# Substitutions in a nanobody designed against ribose-5-phosphate isomerase

The target was ribose-5-phosphate isomerase from Oceanirhabdus.

Target sequence: MKLNYENVINTICHMKNIEREKLEEILKDRELKYLSLLILKKYNCLELEKIKGDFKINTKRTLKYNENKAEEKFLVNYNFREKYFHMDQEIIKKD

Starting nanobody, numbered sequentially rather than by an antibody scheme: EVQLVESGGGLVQAGGSLRLSCVASGITIGNNYMAWYRQPPGNERDWVATIVPSGTGEADSVKGRFTVSRDNAKNTLYLQMNSLEPEDTATYYCWDIFSSIWGQGTLVTVSS

Co-folded model of the target and the binder:
Amino acid sequence: MKLNYENVINTICHMKNIEREKLEEILKDRELKYLSLLILKKYNCLELEKIKGDFKINTKRTLKYNENKAEEKFLVNYNFREKYFHMDQEIIKKD
Amino acid sequence: EVQLVESGGGLVQAGGSLRLSCVASGITIGNNYMAWYRQPPGNERDWVATIVPSGTGEADSVKGRFTVSRDNAKNTLYLQMNSLEPEDTATYYCWDIFSSIWGQGTLVTVSS
Repeated sequence: MKLNYENVINTICHMKNIEREKLEEILKDRELKYLSLLILKKYNCLELEKIKGDFKINTKRTLKYNENKAEEKFLVNYNFREKYFHMDQEIIKKD
Repeated sequence: EVQLVESGGGLVQAGGSLRLSCVASGITIGNNYMAWYRQPPGNERDWVATIVPSGTGEADSVKGRFTVSRDNAKNTLYLQMNSLEPEDTATYYCWDIFSSIWGQGTLVTVSS
């Protein structure tokens, strides 16, 4: 895979006009947290050891719970899906 | 090479049913997010249904009539379309969200 965790994360930070060190604070926003998890999943970067510090998700069980919640929102919420596709377009541009 | 190939389209009378298939090659669709879209003649491509590991969702216009499913052993995505209406006439596309690959489409024509 061409993209890695930090590539994806840095693009998200750029989209939100924040420095990398502020990522943890903005991920308290549940929508952004879910969008970020799904994008990382698409690019095969969703590994527990890489996300612990930024997402404060410490177990596989908690990660799966958050994945399921993000998927539920993706299935039922049109605006969330559109934001996902927009974020993905920005990731692709930086590739 | 990654390909998605749709089939099962055709001419059907209103009230009828069709099952579309989307066979994937070059990827395993397993736990991928997959979707069906449709493009009516002269119009934009519209979302129809999405499947993710935890469930499915359908557009309001097809809810209760269309069902998306998959068979991982056959690496195939399905769209079961029941109670078809002339407004369902479109080219139907399958889309693998994770690979960003679209199929070539299969035409469904519903006659009144």

All structures and effects on binding described here came from computation, not experiment.

## S54L

The binder with S54L in CDR2 was predicted to bind less avidly than the starting design. Binder S54 had hydrogen-bonded to target E71 through both backbone and side chain. Leucine cannot supply the side-chain bond, a plausible cause, although the variant could not be placed reliably.

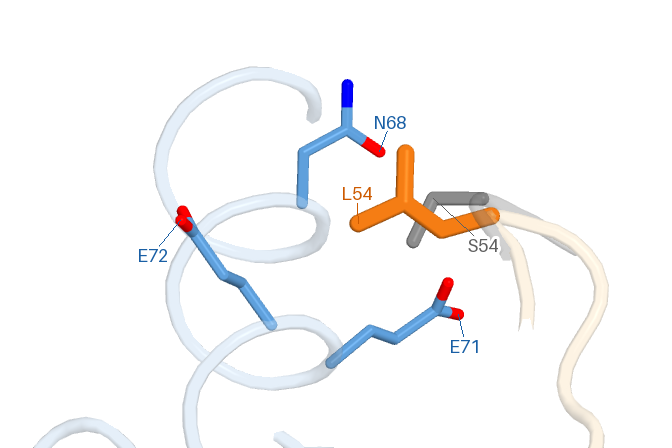
S54L, with the old side chain in gray, the new one in orange, and target N68, E71 and E72 in blue. These views use one predicted model apiece and draw its polar contacts as dashes; the text goes by what most predictions agree on, which may be fewer bonds.

## G55V

G55V in CDR2 was expected to compromise binding. The glycine had only grazed target L75, and the valine design gave no dependable pose, so contacts did not explain the loss.

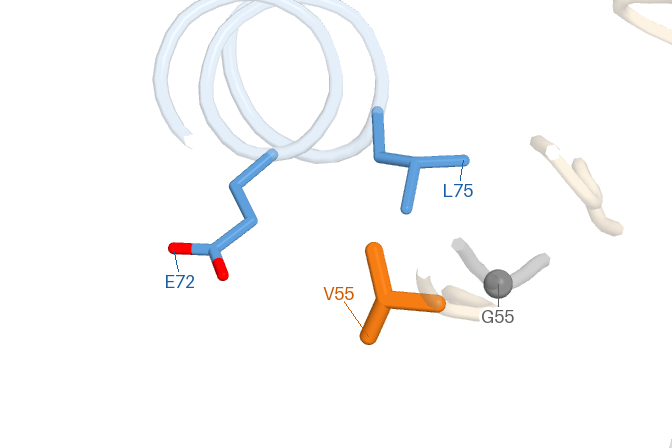
G55V with target E72 and L75.

## S100Y

For S100Y in CDR3, the computed verdict was a large improvement, and this became the working design. Serine had hydrogen-bonded to target K42; tyrosine instead bonded to target D88 and packed against D88 and I92, suggesting that its longer reach helped. Binder F98 gained a backbone hydrogen bond to target K42, while binder Y33, I97 and F98 lost packing against target L38, Y84 and K41, respectively.

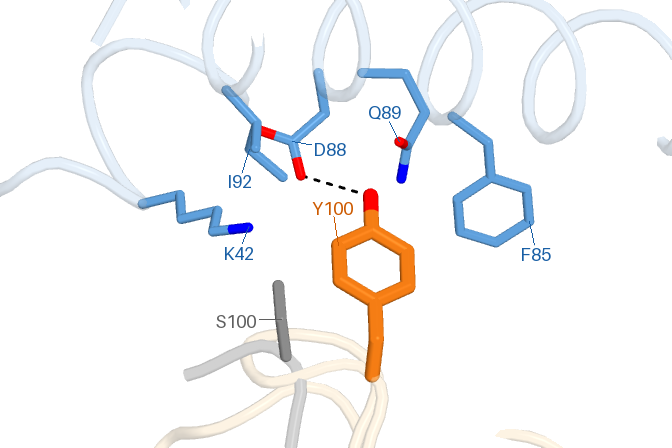
S100Y with target K42, F85, D88, Q89 and I92.

## V52A

With V52A in CDR2, we saw much looser predicted binding than with the working design. Valine had rested against target E71 and L75, whereas alanine reached only L75. Binder S54 gained packing against E71, apparently too little to replace the lost methyl groups.

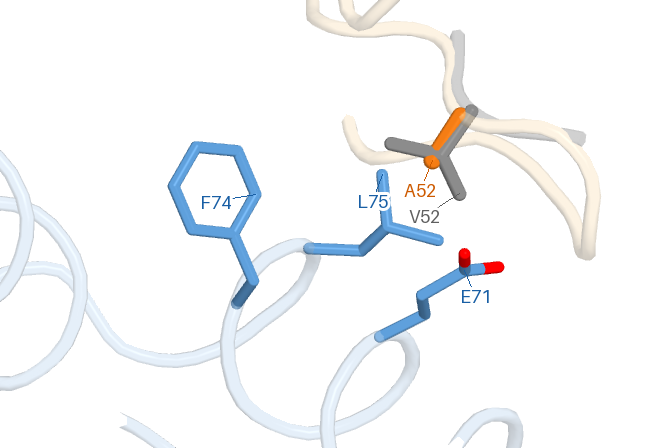
V52A with target E71, F74 and L75.

## I97Q

After I97Q in CDR3, modelled affinity was reduced. Isoleucine had packed against target F74 and F85; glutamine instead hydrogen-bonded to target Y84 and, through the backbone, K42. Binder Y33 regained target L38, but binder F98 lost its bond to K42, and Y100 its packing against target D88. The two phenylalanines seemed to favor a nonpolar partner.

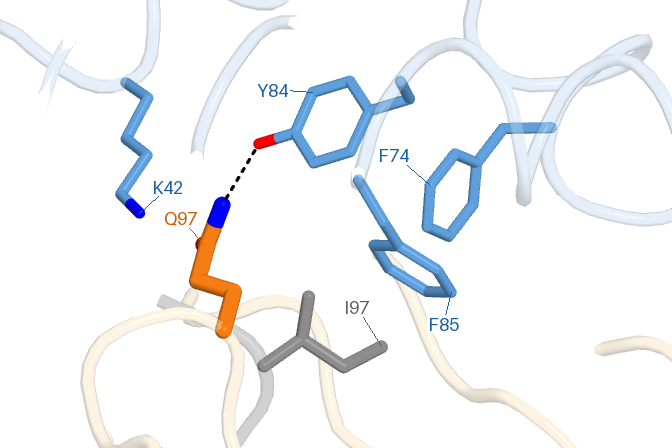
I97Q with target K42, F74, Y84 and F85.

## Y100V

In the Y100V variant, predicted recognition of the target was far poorer. No reliable pose emerged, but valine, short and without a hydroxyl, probably could not reproduce tyrosine's contacts with target D88 and I92.

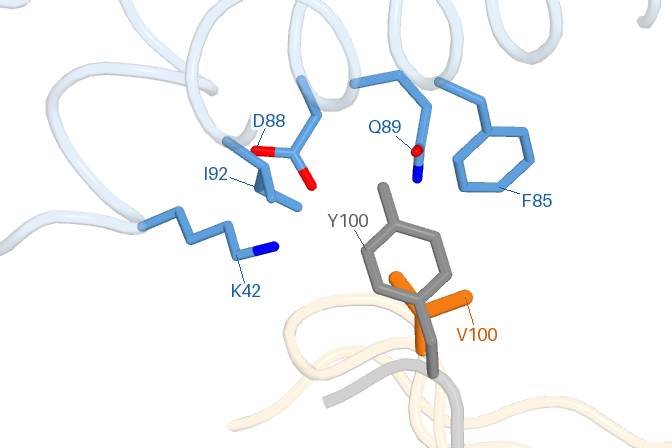
Y100V with target K42, F85, D88, Q89 and I92.

## Y33I

The binder with Y33I in CDR1 was predicted to bind far less avidly than the working design. Tyrosine had hydrogen-bonded to target E71 and lain against E71 and F74. The new pose was uncertain; a branched aliphatic chain may have been a poor replacement for the flat ring.

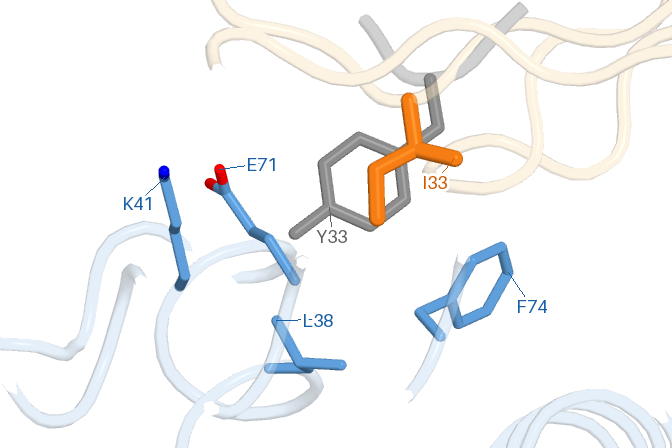
Y33I with target L38, K41, E71 and F74.

## F98R

F98R in CDR3 was expected to compromise binding severely. Phenylalanine had packed against target K42 and formed a backbone hydrogen bond with it. Arginine would bring positive charge near that lysine, but there was no trustworthy structure to support repulsion as the cause.

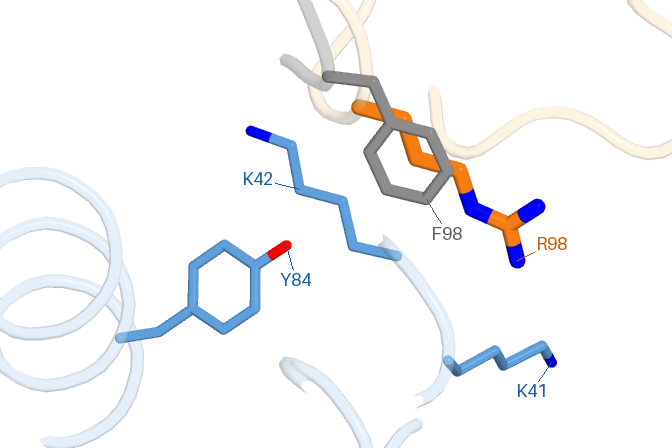
F98R with target K41, K42 and Y84.

## Y100F

For Y100F, the computed verdict was a large impairment. Phenylalanine kept the ring but lacked the hydroxyl that had bonded to target D88, and the design could not be positioned with confidence. Aromatic bulk alone therefore seemed insufficient here.

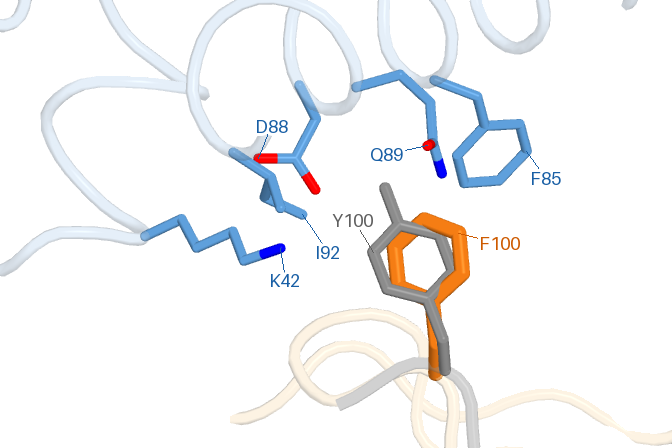
Y100F with target K42, F85, D88, Q89 and I92.

## S54T and Y100F

With S54T and Y100F together, we saw much looser predicted binding. Threonine retained a hydroxyl that might serve target E71, but the hydroxyl facing target D88 was again missing, and the pose was unresolved. Because Y100F alone had been very costly, the effect of S54T remained unknown.

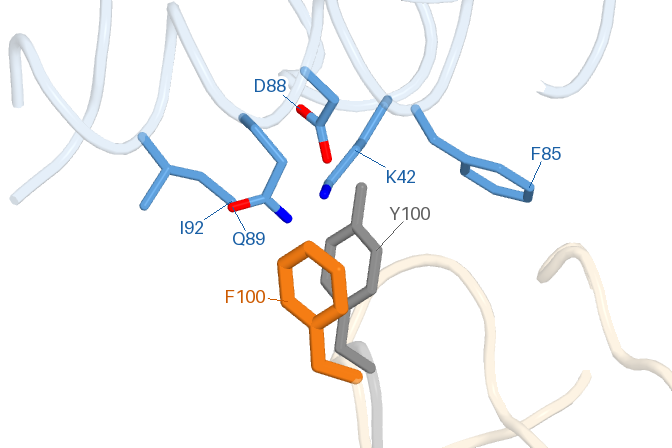
Y100F in the double variant, laid onto the earlier design's pose, with target K42, F85, D88, Q89 and I92.

## G55T

After G55T, modelled affinity was greatly reduced. Threonine packed against target L75, which glycine had scarcely reached, so contacts did not account for the decline. Taken with G55V, this suggested that the loop needed glycine's small size or backbone freedom.

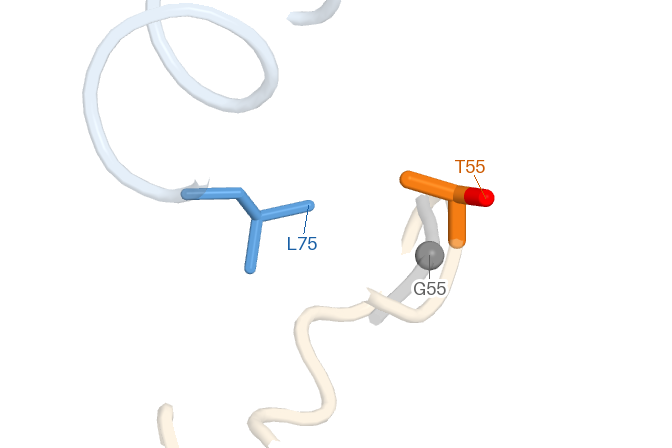
G55T with target L75.

## F98V

In the F98V variant, predicted recognition was far poorer. The backbone hydrogen bond to target K42 survived, but packing against that residue disappeared. The phenyl ring had probably covered the lysine's aliphatic stem in a way that valine could not.

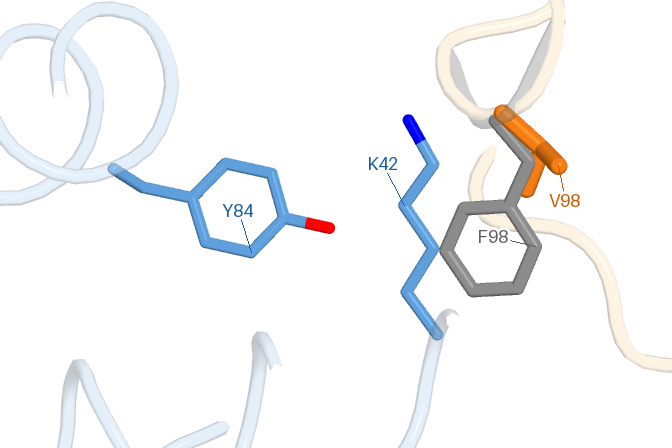
F98V with target K42 and Y84.

## Y33F and M34L

The binder with Y33F and M34L in CDR1 was predicted to bind more avidly, and both substitutions entered the working design. Binder F33 gave up the hydrogen bond to target E71, kept packing against E71 and F74, and added target L38 and K41. Neither methionine nor leucine at position 34 contacted the target consistently. Binder P53 gained packing against target E71, while binder Y100 lost target I92. Broader ring packing may have helped, but neither substitution was tested alone.

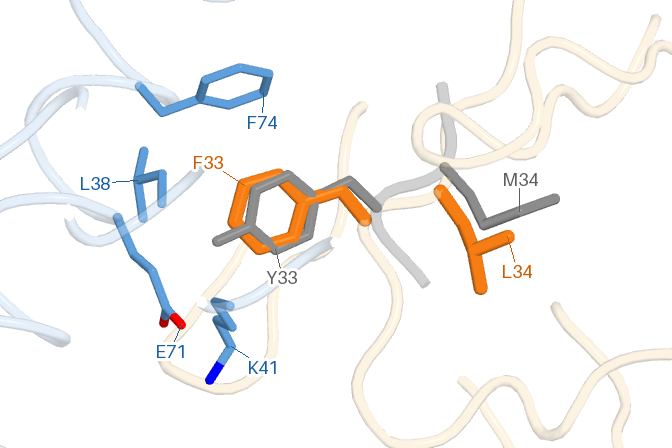
Y33F and M34L with target L38, K41, E71 and F74.

## F33N

F33N was expected to compromise binding severely. The design yielded no credible pose, and the small, polar asparagine presumably could not span target L38, K41, E71 and F74. Like Y33I, this pointed to a need for an aromatic ring.

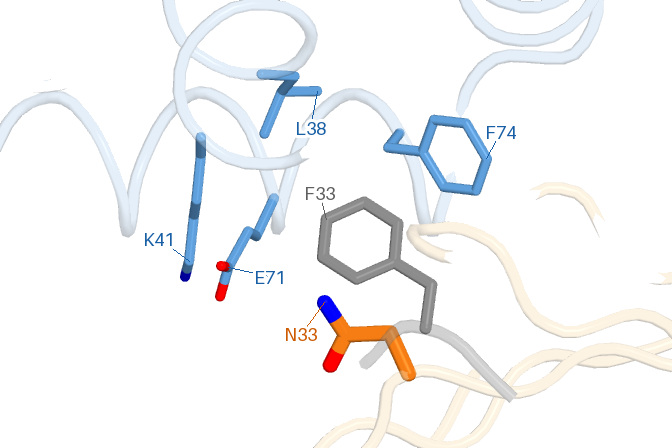
F33N with target L38, K41, E71 and F74.

## G55R and F98Y

For G55R with F98Y, the computed verdict was a large impairment. Arginine replaced the glycine beside target L75, and tyrosine added a hydroxyl to the ring that had lain on target K42. The new contacts could not be established. Earlier losses at position 55 made G55R a suspect, without clearing F98Y.

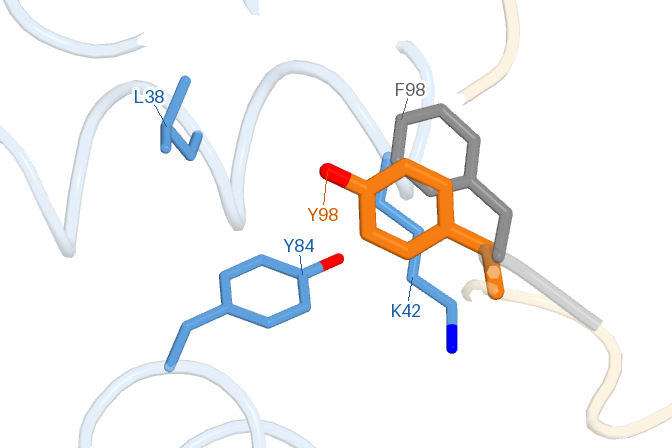
F98Y in the double variant, laid onto the earlier design's pose, with target L38, K42 and Y84.

## T50N

With T50N in CDR2, we saw much looser predicted binding. Threonine had packed against target L75. The variant's placement was uncertain, but an amide probably suited that leucine less well than threonine's methyl-bearing side chain.

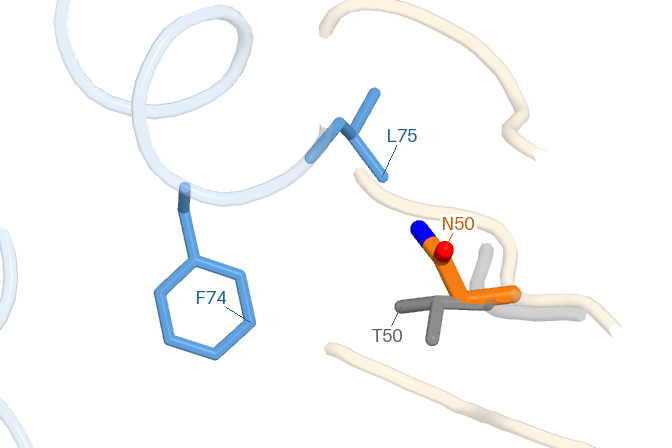
T50N, laid onto the earlier design's pose, with target F74 and L75.

## G57A

After G57A in CDR2, modelled affinity was improved, and the substitution joined the working design. Glycine had only brushed target L75, whereas alanine packed against it. The added methyl group likely extended the nonpolar surface that binder T50 and V52 already presented to this leucine.

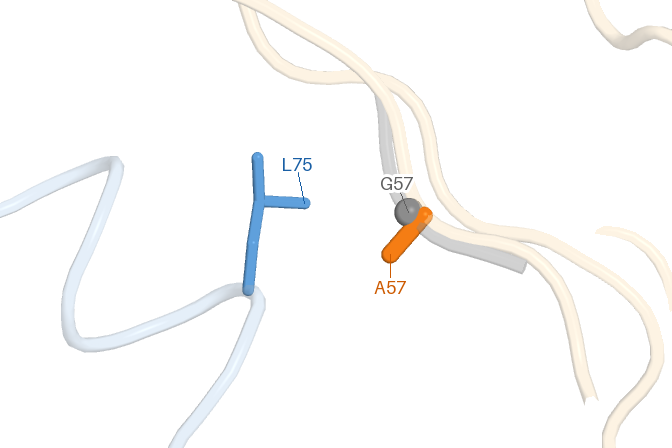
G57A with target L75.

## F33Y and T56V

In the variant carrying F33Y and T56V, predicted recognition was poorer. Tyrosine recovered the hydrogen bond to target E71 but lost packing against target L38 and K41. In CDR2, valine at position 56 remained as marginal to target L75 as threonine had been. This fitted a preference for phenylalanine at position 33, although T56V could have contributed.

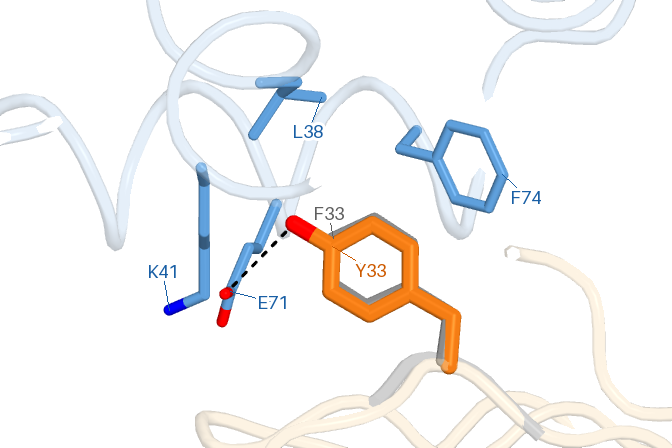
F33Y with target L38, K41, E71 and F74.

## Final design and target preferences

The best design carried Y33F, M34L, G57A and S100Y. It was predicted to bind far better than the starting nanobody, with a confidently modelled interface.

Final sequence: EVQLVESGGGLVQAGGSLRLSCVASGITIGNNFLAWYRQPPGNERDWVATIVPSGTAEADSVKGRFTVSRDNAKNTLYLQMNSLEPEDTATYYCWDIFSYIWGQGTLVTVSS

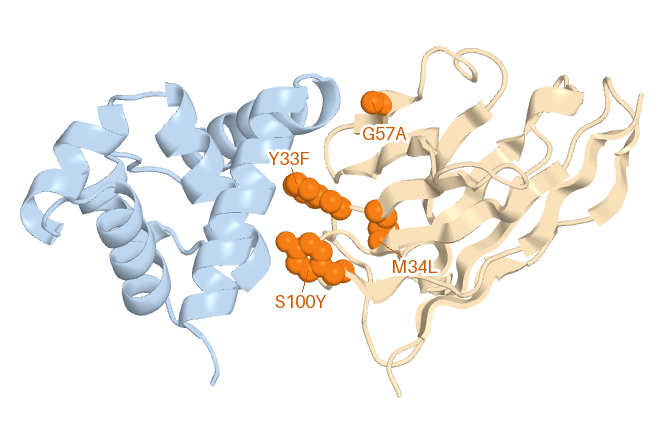
The final complex, with the target in pale blue, the binder in pale orange and side chains that differ from the start as orange spheres.

On this helical site, the predictions favored nonpolar packing supported by a few hydrogen bonds. Binder position 33 needed an aromatic ring, with phenylalanine, tested only alongside binder L34, covering target L38, K41, E71 and F74. In CDR2, the compact side chains of T50, V52 and A57 met target L75, while binder P53 packed against target E71 and binder S54 hydrogen-bonded to it. In CDR3, W95 and a hydrophobic I97 met target F85, with I97 also reaching target F74. Binder F98 supplied a ring and a backbone bond for target K42, and binder Y100 packed against target F85 and D88 while offering its hydroxyl to D88.

The predictions disfavored replacing binder G55, shrinking V52, placing leucine at 54, introducing amides at 50 or 97, removing the rings at 33 or 98, and losing the hydroxyl of Y100.